# Nanobody mutations against a DUF2845 protein

The target is a DUF2845 domain-containing protein from Alteromonadaceae, and the sequence shown may be just one domain of it.

Target sequence: MRFFGFLLFFISISALATDTTRVRNVKCKGGWVTEGTSKLEVISYCGQPKFSDITSGANMVKNEDLLFVIKRKDYIISFSGGKVTHIGMIK

Starting nanobody (VHH): QVQLVESGGGLVQAGGSLRLSCAASGSVSSDDNMGWYRQAPGKQRELVAAIDGEQDAYYADSVKGRFTLSRDNAKNTVYLQMNSLKPEDTAVYYCNVESSEEYWGQGTQVTVSS

In silico complex, binder last:
């Protein structure tokens, strides 16, 4: 009878996997994105996101993270209730 | 490794004009955005205007038609021309560069008296 005590140490992967630098504005072909820009405007200005993830937990407020490629850089643009709350540049 | 030096703030009467300058030392590329934010006492810092290396500029609604932002890429310098100033424009104005990191100036006071 072999027991593996799994002493798996969780290195916090979230800090490594989603490391971003906050930026407060980004220029897309169709326009500028800043805090408070609507999701429809962001898609209109920047095109379709490469990836989306719903991050909402409770309170019926939809939270989303959308991945955009803008000028060969990857950005995570975060939304709450359909408005930009955060912009992170990956790498 | 970008240092920002602001100038041009001061006291002006309502309806008057000021021109702010911000010179960046260090590496600023045409892909980096330069601009101005402002913060009035008791308020959050807000975006005023931003410009890319191709002279495409954004203006907050509160300043459209009164403020003009321009960029001299050879000098890595931006200029904010502020016309028709109102008391509501009173704030500390901060130069900003958005690149692989954010860079901020020390701020310059703009005071508009009625």
């Amino acid at each position: 009878m072999r027991f593996f005590g799994f002493l798996l140490f969780f290195i916090s992967i979230s800090a490594l996997a989603t490391d971003t630098t906050r930026v407060r504005n980004v220029k897309c072909k169709g326009g500028w994105v800043t805090e408070g820009t609507s999701k429809l405007e962001v898609i209109s200005y920047c095109g379709q996101p490469k990836f989306s993830d719903i991050t909402s937990g409770a309170n019926m407020v939809k939270n989303e993270d959308l991945l955009f490629v803008i000028k060969r850089k990857d950005y995570i643009i975060s939304f709450s209730g359909g408005k930009v709350t955060h912009i992170g540049m990956i790498k | 490794q970008v240092q920002l030096v602001e100038s041009g703030g001061g006291l002006v009467q309502a309806g008057g004009s000021l021109r702010l300058s911000c010179a960046a030392s260090g590496s600023v590329s045409s892909d980096d955005n330069m601009g101005w934010y402002r913060q009035a006492p008791g308020k959050q810092r807000e975006l005023v205007a931003a410009i890319d290396g191709e002279q495409d500029a954004y203006y907050a609604d509160s300043v459209k038609g009164r403020f003009t932002l321009s960029r001299d890429n050879a000098k890595n310098t931006v200029y904010l021309q502020m016309n028709s100033l109102k008391p509501e424009d009173t704030a500390v104005y901060y130069c900003n560069v958005e690149s692989s990191e954010e860079y901020w100036g020390q701020g310059t006071q703009v005071t508009v008296s009625s």

The site comprises the target's strand residues Thr21, Arg22, Lys27, Trp32, Lys73 and Met89 and its loop residues Val23, Arg24, Asn25, Thr34 and Lys71. Numbering runs sequentially along each chain, with no antibody scheme.

All structures and changes in binding here are computed, not measured. Each variant is built on and compared with the current lead, the best design so far.

## CDR3 and CDR2 across the site

Q: The binder's Glu98, in CDR3, rests against the target's Val23. What does E98W do?

A: It is predicted to impair binding severely, and the model cannot place the nanobody with confidence. Although tryptophan might seem a good partner for valine, its rigid double ring is probably too bulky here.

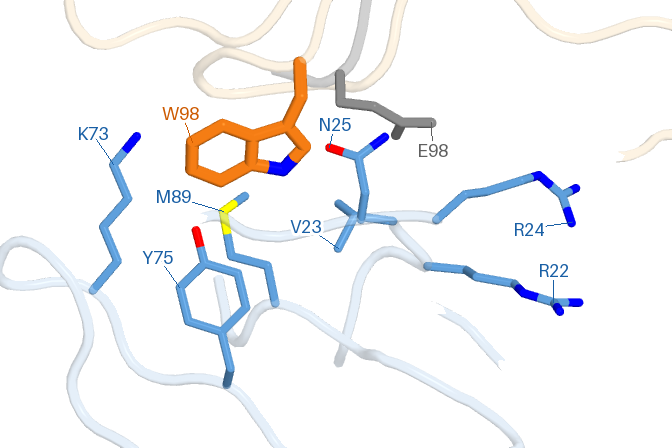
E98W near the target's Val23, Arg24 and Asn25, with the old side chain gray, the new one orange and target residues blue. In every panel, a dashed line is a polar contact in that particular model; the description keeps to bonds found in a majority of the models.

Q: The binder's Asp52, in CDR2, forms a salt bridge with the target's Lys27 and lies against its Trp32. Glu101, in CDR3, only grazes the target's Thr21. How do D52E and E101Y fare together?

A: The pair scores far below the current lead and yields no reliable pose. Glutamate keeps the charge at 52, but its extra carbon may misplace the salt bridge. The new tyrosine could also be responsible, since neither mutation is tested alone.

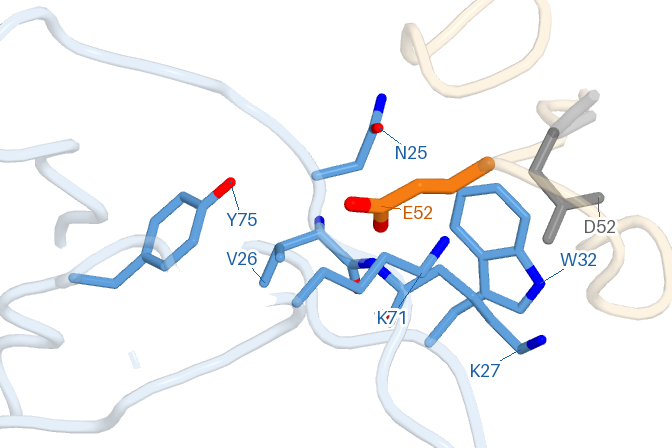
D52E, laid onto the earlier design's pose, near the target's Lys27 and Trp32.

Q: The binder's Ala50, in CDR2, touches the target's Trp32. What follows from A50P?

A: Predicted binding is essentially unchanged, and the mutation is not kept. Proline also touches Trp32, so its compact ring seems to fit without adding anything in this design.

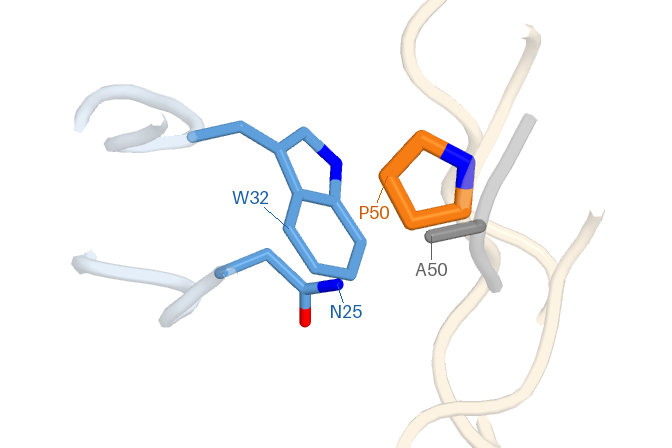
A50P beside the target's Asn25 and Trp32.

Q: The binder's Glu102, in CDR3, lies along the target's Arg24 and makes a salt bridge with it. What happens with E102K?

A: This variant scores below the current lead. Lysine hydrogen-bonds to the backbone of the target's Arg22 but brings a positive charge close to Arg24, which also loses contact with the binder's Trp104. The binder gains an Asp32 salt bridge to the target's Lys73 and a Tyr58 contact with its Thr34, but repulsion in place of attraction at Arg24 probably outweighs them.

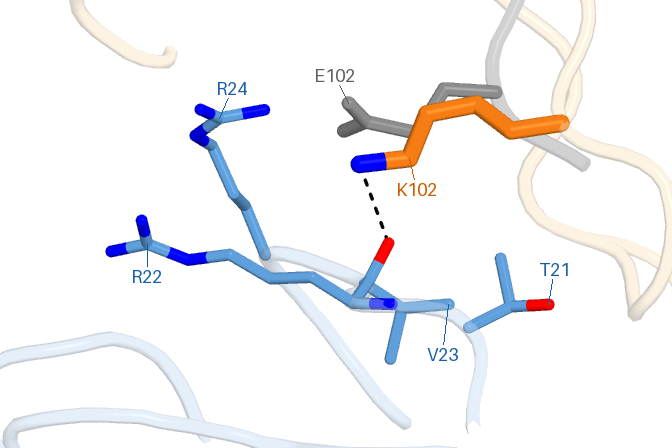
E102K with the target's Arg22, Val23 and Arg24.

Q: What does A50Y do at the binder's small contact with the target's Trp32?

A: Modelled binding falls sharply, and no dependable pose emerges. The space that holds alanine or proline probably cannot take a tyrosine ring.

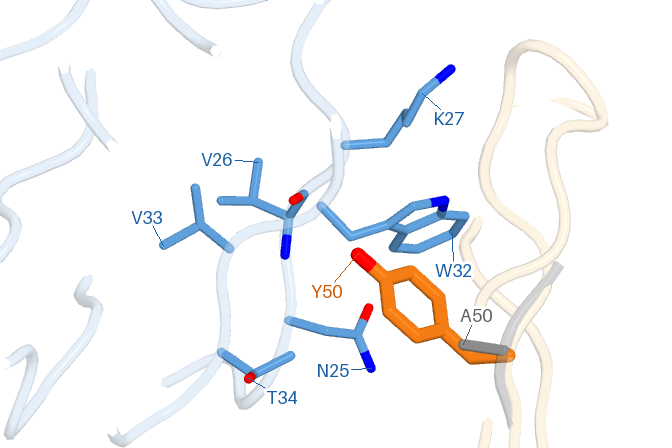
A50Y, laid onto the earlier design's pose, near the target's Asn25, Trp32 and Thr34.

## CDR3 beside the target's Thr21 to Asn25

Q: The binder's Ser100 makes a backbone hydrogen bond to the target's Thr21. What is the effect of S100D?

A: The variant scores level with the current lead and is set aside. The hydrogen bond disappears, and aspartate only brushes the target's Thr21, Met89 and Lys91. This suggests a peripheral position on which little depends.

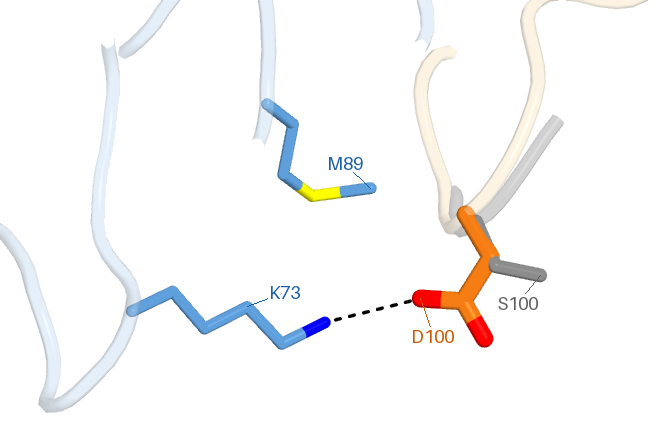
S100D near the target's Lys73 and Met89.

Q: The binder's Glu101 has only a glancing contact with the target's Thr21. How does E101D compare?

A: It makes no real difference to predicted binding, so Glu101 stays. The shorter acid sits more fully against Thr21, but that contact apparently counts for little.

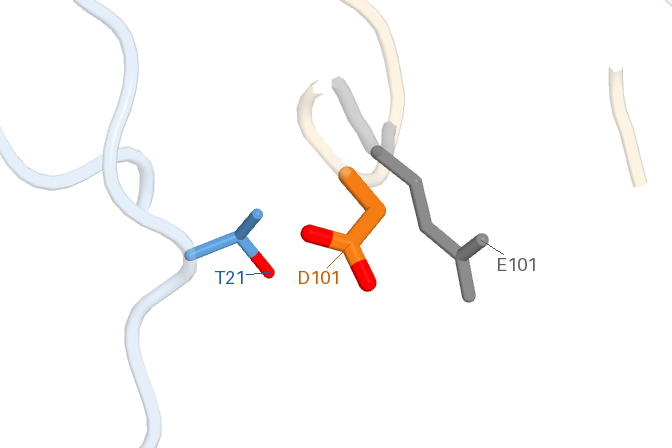
E101D next to the target's Thr21.

Q: The binder's Glu98 still rests on the target's Val23. What does E98Q bring?

A: It is predicted to improve binding and becomes the current lead. Glutamine keeps the Val23 contact and hydrogen-bonds to the target's Asn25 and to the backbone of both Arg24 and Asn25. The binder's Tyr58 also reaches the target's Thr34, and its Glu101 forms a salt bridge with the target's Lys91.

Glutamine is about the size of glutamate, but its neutral amide can donate hydrogen bonds as well as accept them. That likely suits a loop with exposed backbone groups.

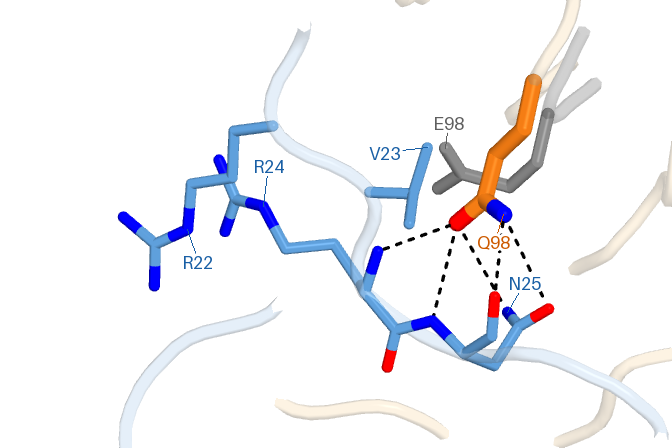
E98Q against the target's Val23, Arg24 and Asn25.

## CDR1 at the target's Asn25 and Trp32

Q: The binder's Asn33, in CDR1, hydrogen-bonds to the target's Asn25 and leans on its Trp32. What is the result of N33R?

A: The mutation is predicted to impair binding. Arginine keeps both contacts and adds a bond to the Asn25 backbone. However, the binder's Gln98 loses its bonds to Asn25, and its Asp52 loses the salt bridge to the target's Lys27. The long, positive side chain seems to gain its own contacts at its neighbors' expense.

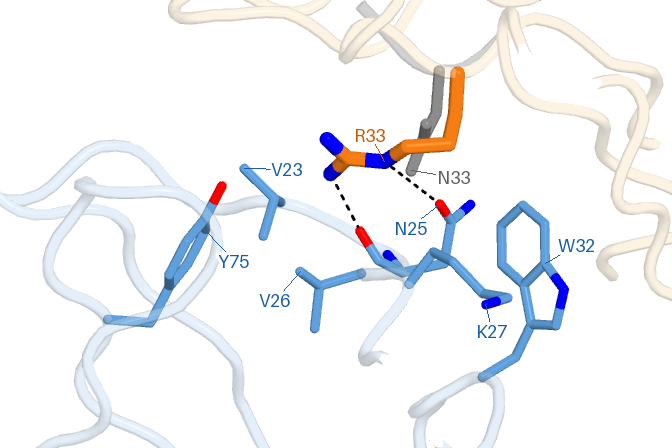
N33R among the target's Asn25, Lys27 and Trp32.

Q: N33A changes that same partner of the target's Asn25 and Trp32, while A57M changes a CDR2 residue that scarcely reaches Trp32. How does the combination score?

A: It lands far below the current lead, with no trustworthy placement on the target. Alanine cannot make a side-chain hydrogen bond to Asn25, which is a plausible cause, but the larger methionine may contribute too.

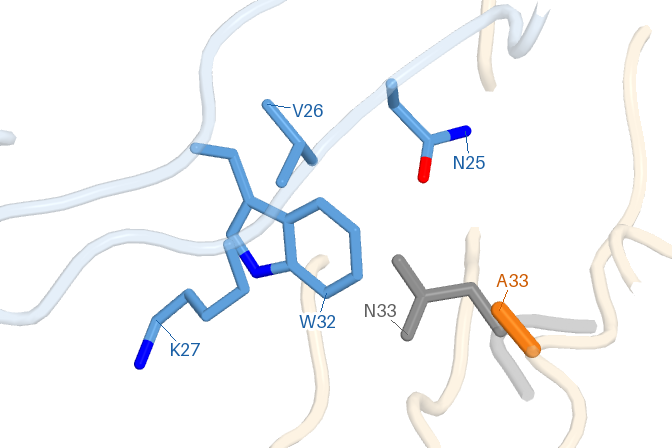
N33A near the target's Asn25, Lys27 and Trp32.

## CDR3 at the target's Arg24

Q: The binder's Glu102 still pairs with the target's Arg24. What does E102Y do?

A: Tyrosine scores below the current lead. It touches the target's Val23 and hydrogen-bonds to the Arg24 backbone, but the salt bridge is gone. The binder's Gln98 loses its own bond to that backbone, and its framework Leu47 leaves the target's Thr34. The ring's contacts apparently do not repay these losses, perhaps because its bulk shifts the fit.

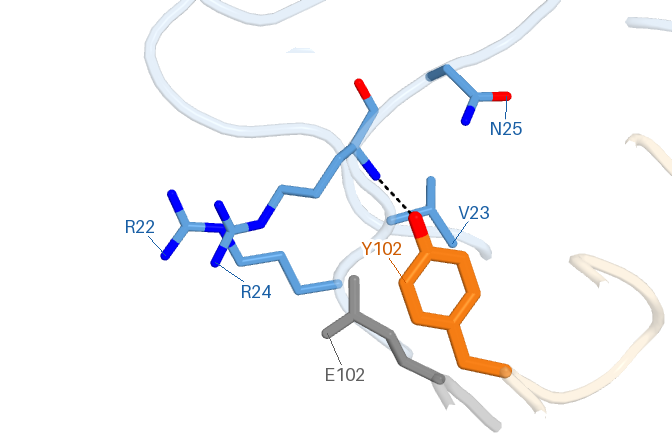
E102Y beside the target's Arg22, Val23 and Arg24.

Q: How does E102Q fare in place of the same salt bridge to the target's Arg24?

A: Predicted binding improves, and this variant takes over as the current lead, carrying Gln98 and Gln102. The new glutamine hydrogen-bonds to the backbone of the target's Arg22 and touches its Val23. The binder's Leu47 moves from the target's Thr34 to its Arg24. Two hydrogen bonds are lost, from the binder's Tyr37 to the target's Asn25 and from its Gln98 to the Arg24 backbone.

The salt bridge is thus dispensable in the model. Glutamine may succeed because it reaches the Arg22 backbone, as lysine does, without lysine's charge or tyrosine's bulk.

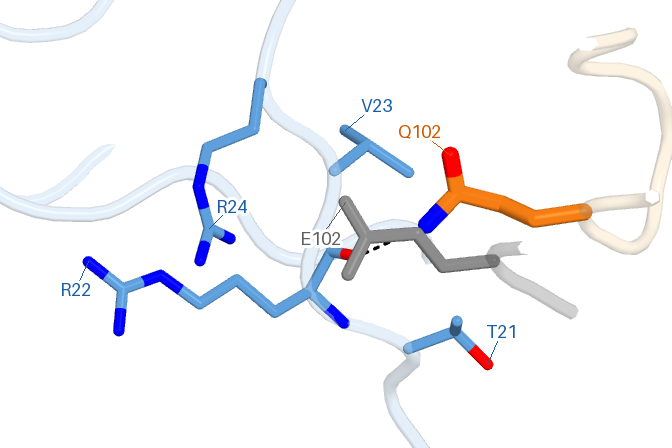
E102Q with the target's Arg22, Val23 and Arg24.

## The CDR loops around the target's Trp32

Q: The binder's Ala50 remains against the target's Trp32. What comes of A50V?

A: A large drop in binding is predicted. Valine still touches Trp32, and the binder's Tyr37 regains its bond to the target's Asn25. But the binder's Leu47 parts from the target's Arg24, and its Asp56 no longer rests on the target's Lys27. These changes hardly explain so large an effect. Since the similarly sized proline is tolerated, valine's branched shape may be the problem.

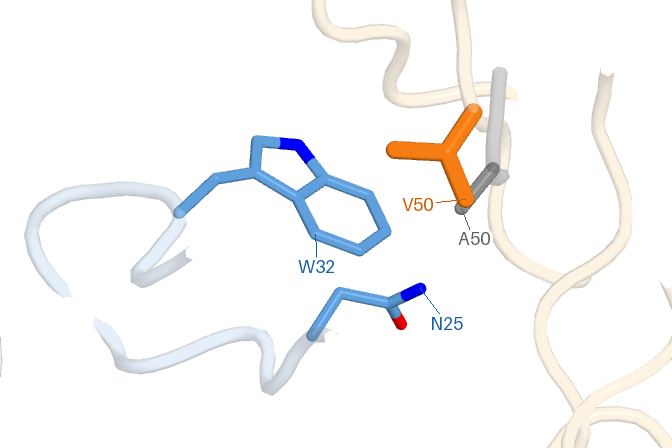
A50V beside the target's Asn25 and Trp32.

Q: The binder's Asn33 contacts the target's Asn25 and Trp32, while its Ser100 now just skims the target's Lys73 and Met89. What do N33V and S100Y do together?

A: The variant scores far below the current lead, and its pose is too uncertain to interpret. Like alanine, valine lacks a polar group for Asn25, which again points to position 33. The bulky tyrosine at 100 cannot be ruled out, though.

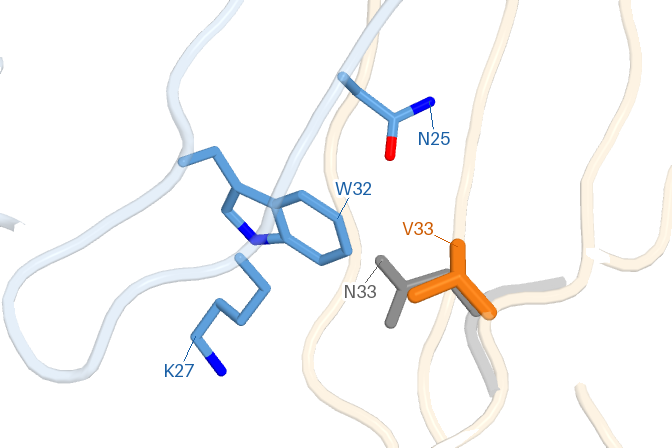
N33V near the target's Asn25, Lys27 and Trp32.

Q: In CDR2, the binder's Ala50 touches the target's Trp32, and its Tyr58 lies against both Trp32 and Thr34. How do A50P and Y58W score as a pair?

A: They score above the current lead, and both are carried forward. Proline touches the target's Asn25 as well as Trp32, while tryptophan keeps tyrosine's two partners. Its broader ring may cover them better, but this variant alone cannot divide the credit.

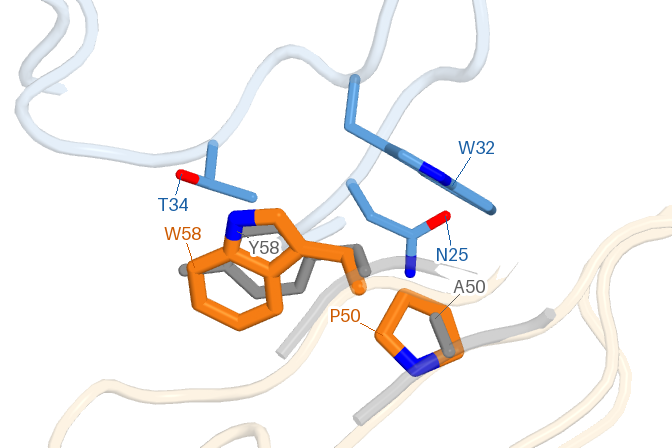
Y58W and A50P with the target's Asn25, Trp32 and Thr34.

Q: The binder's Trp58 now lies on the target's Trp32 and Thr34. What does W58Y do, with Pro50 left in place?

A: It is predicted to impair binding greatly, so Trp58 stays. Tyrosine touches the same two residues, so the identity of the partners does not explain the drop, though a smaller ring surface might. Trp58 clearly matters to the prediction when Pro50 is present. Whether it needs Pro50 is untested.

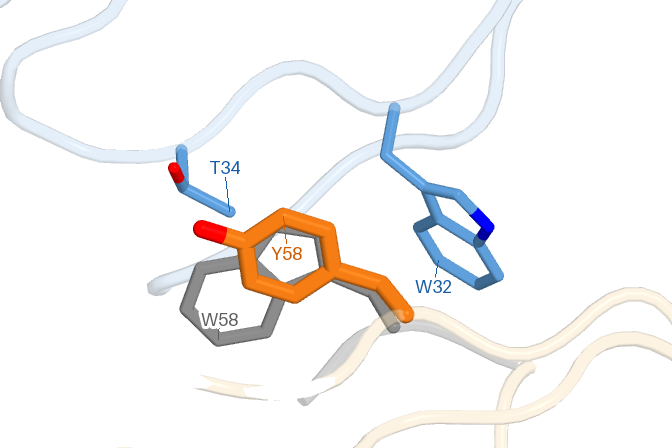
W58Y against the target's Trp32 and Thr34.

## What the target wants from a binder

The best design carries A50P, Y58W, E98Q and E102Q. It scores far above the starting nanobody, and its predicted interface is moderately confident.

Final sequence: QVQLVESGGGLVQAGGSLRLSCAASGSVSSDDNMGWYRQAPGKQRELVAPIDGEQDAWYADSVKGRFTLSRDNAKNTVYLQMNSLKPEDTAVYYCNVQSSEQYWGQGTQVTVSS

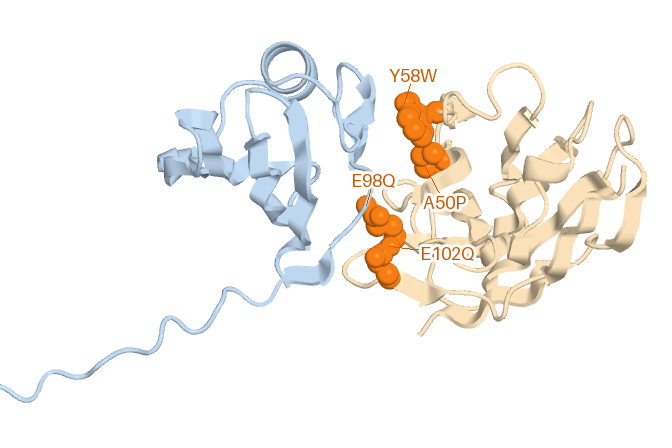
The whole final complex, with the target pale blue, the binder pale orange and the side chains that differ from the start as orange spheres.

Along the target's Arg22 to Asn25, the predictions favor neutral amides of moderate size. The binder's Gln98 and Gln102 both touch Val23 and hydrogen-bond to the target's backbone, while framework Tyr37 and Leu47 rest against Arg24.

Around the target's Trp32, they favor a broad tryptophan ring at binder position 58, paired with a compact proline at 50. Asn33 is best kept for its bond to the target's Asn25, as every variant that replaces it scores lower.

The target's lysines meet acidic binder residues: Asp52 and Asp56 pair with Lys27, and Asp32 with Lys73, while Asp31 touches Lys71. None of these is tested alone. Binder positions 100 and 101 each accept aspartate with little predicted effect.

The predictions argue against tryptophan at binder position 98, lysine or tyrosine at 102, valine or tyrosine at 50, arginine at 33, and tyrosine at 58 alongside Pro50 in this design. They favor side chains that fit without displacing their neighbors' contacts.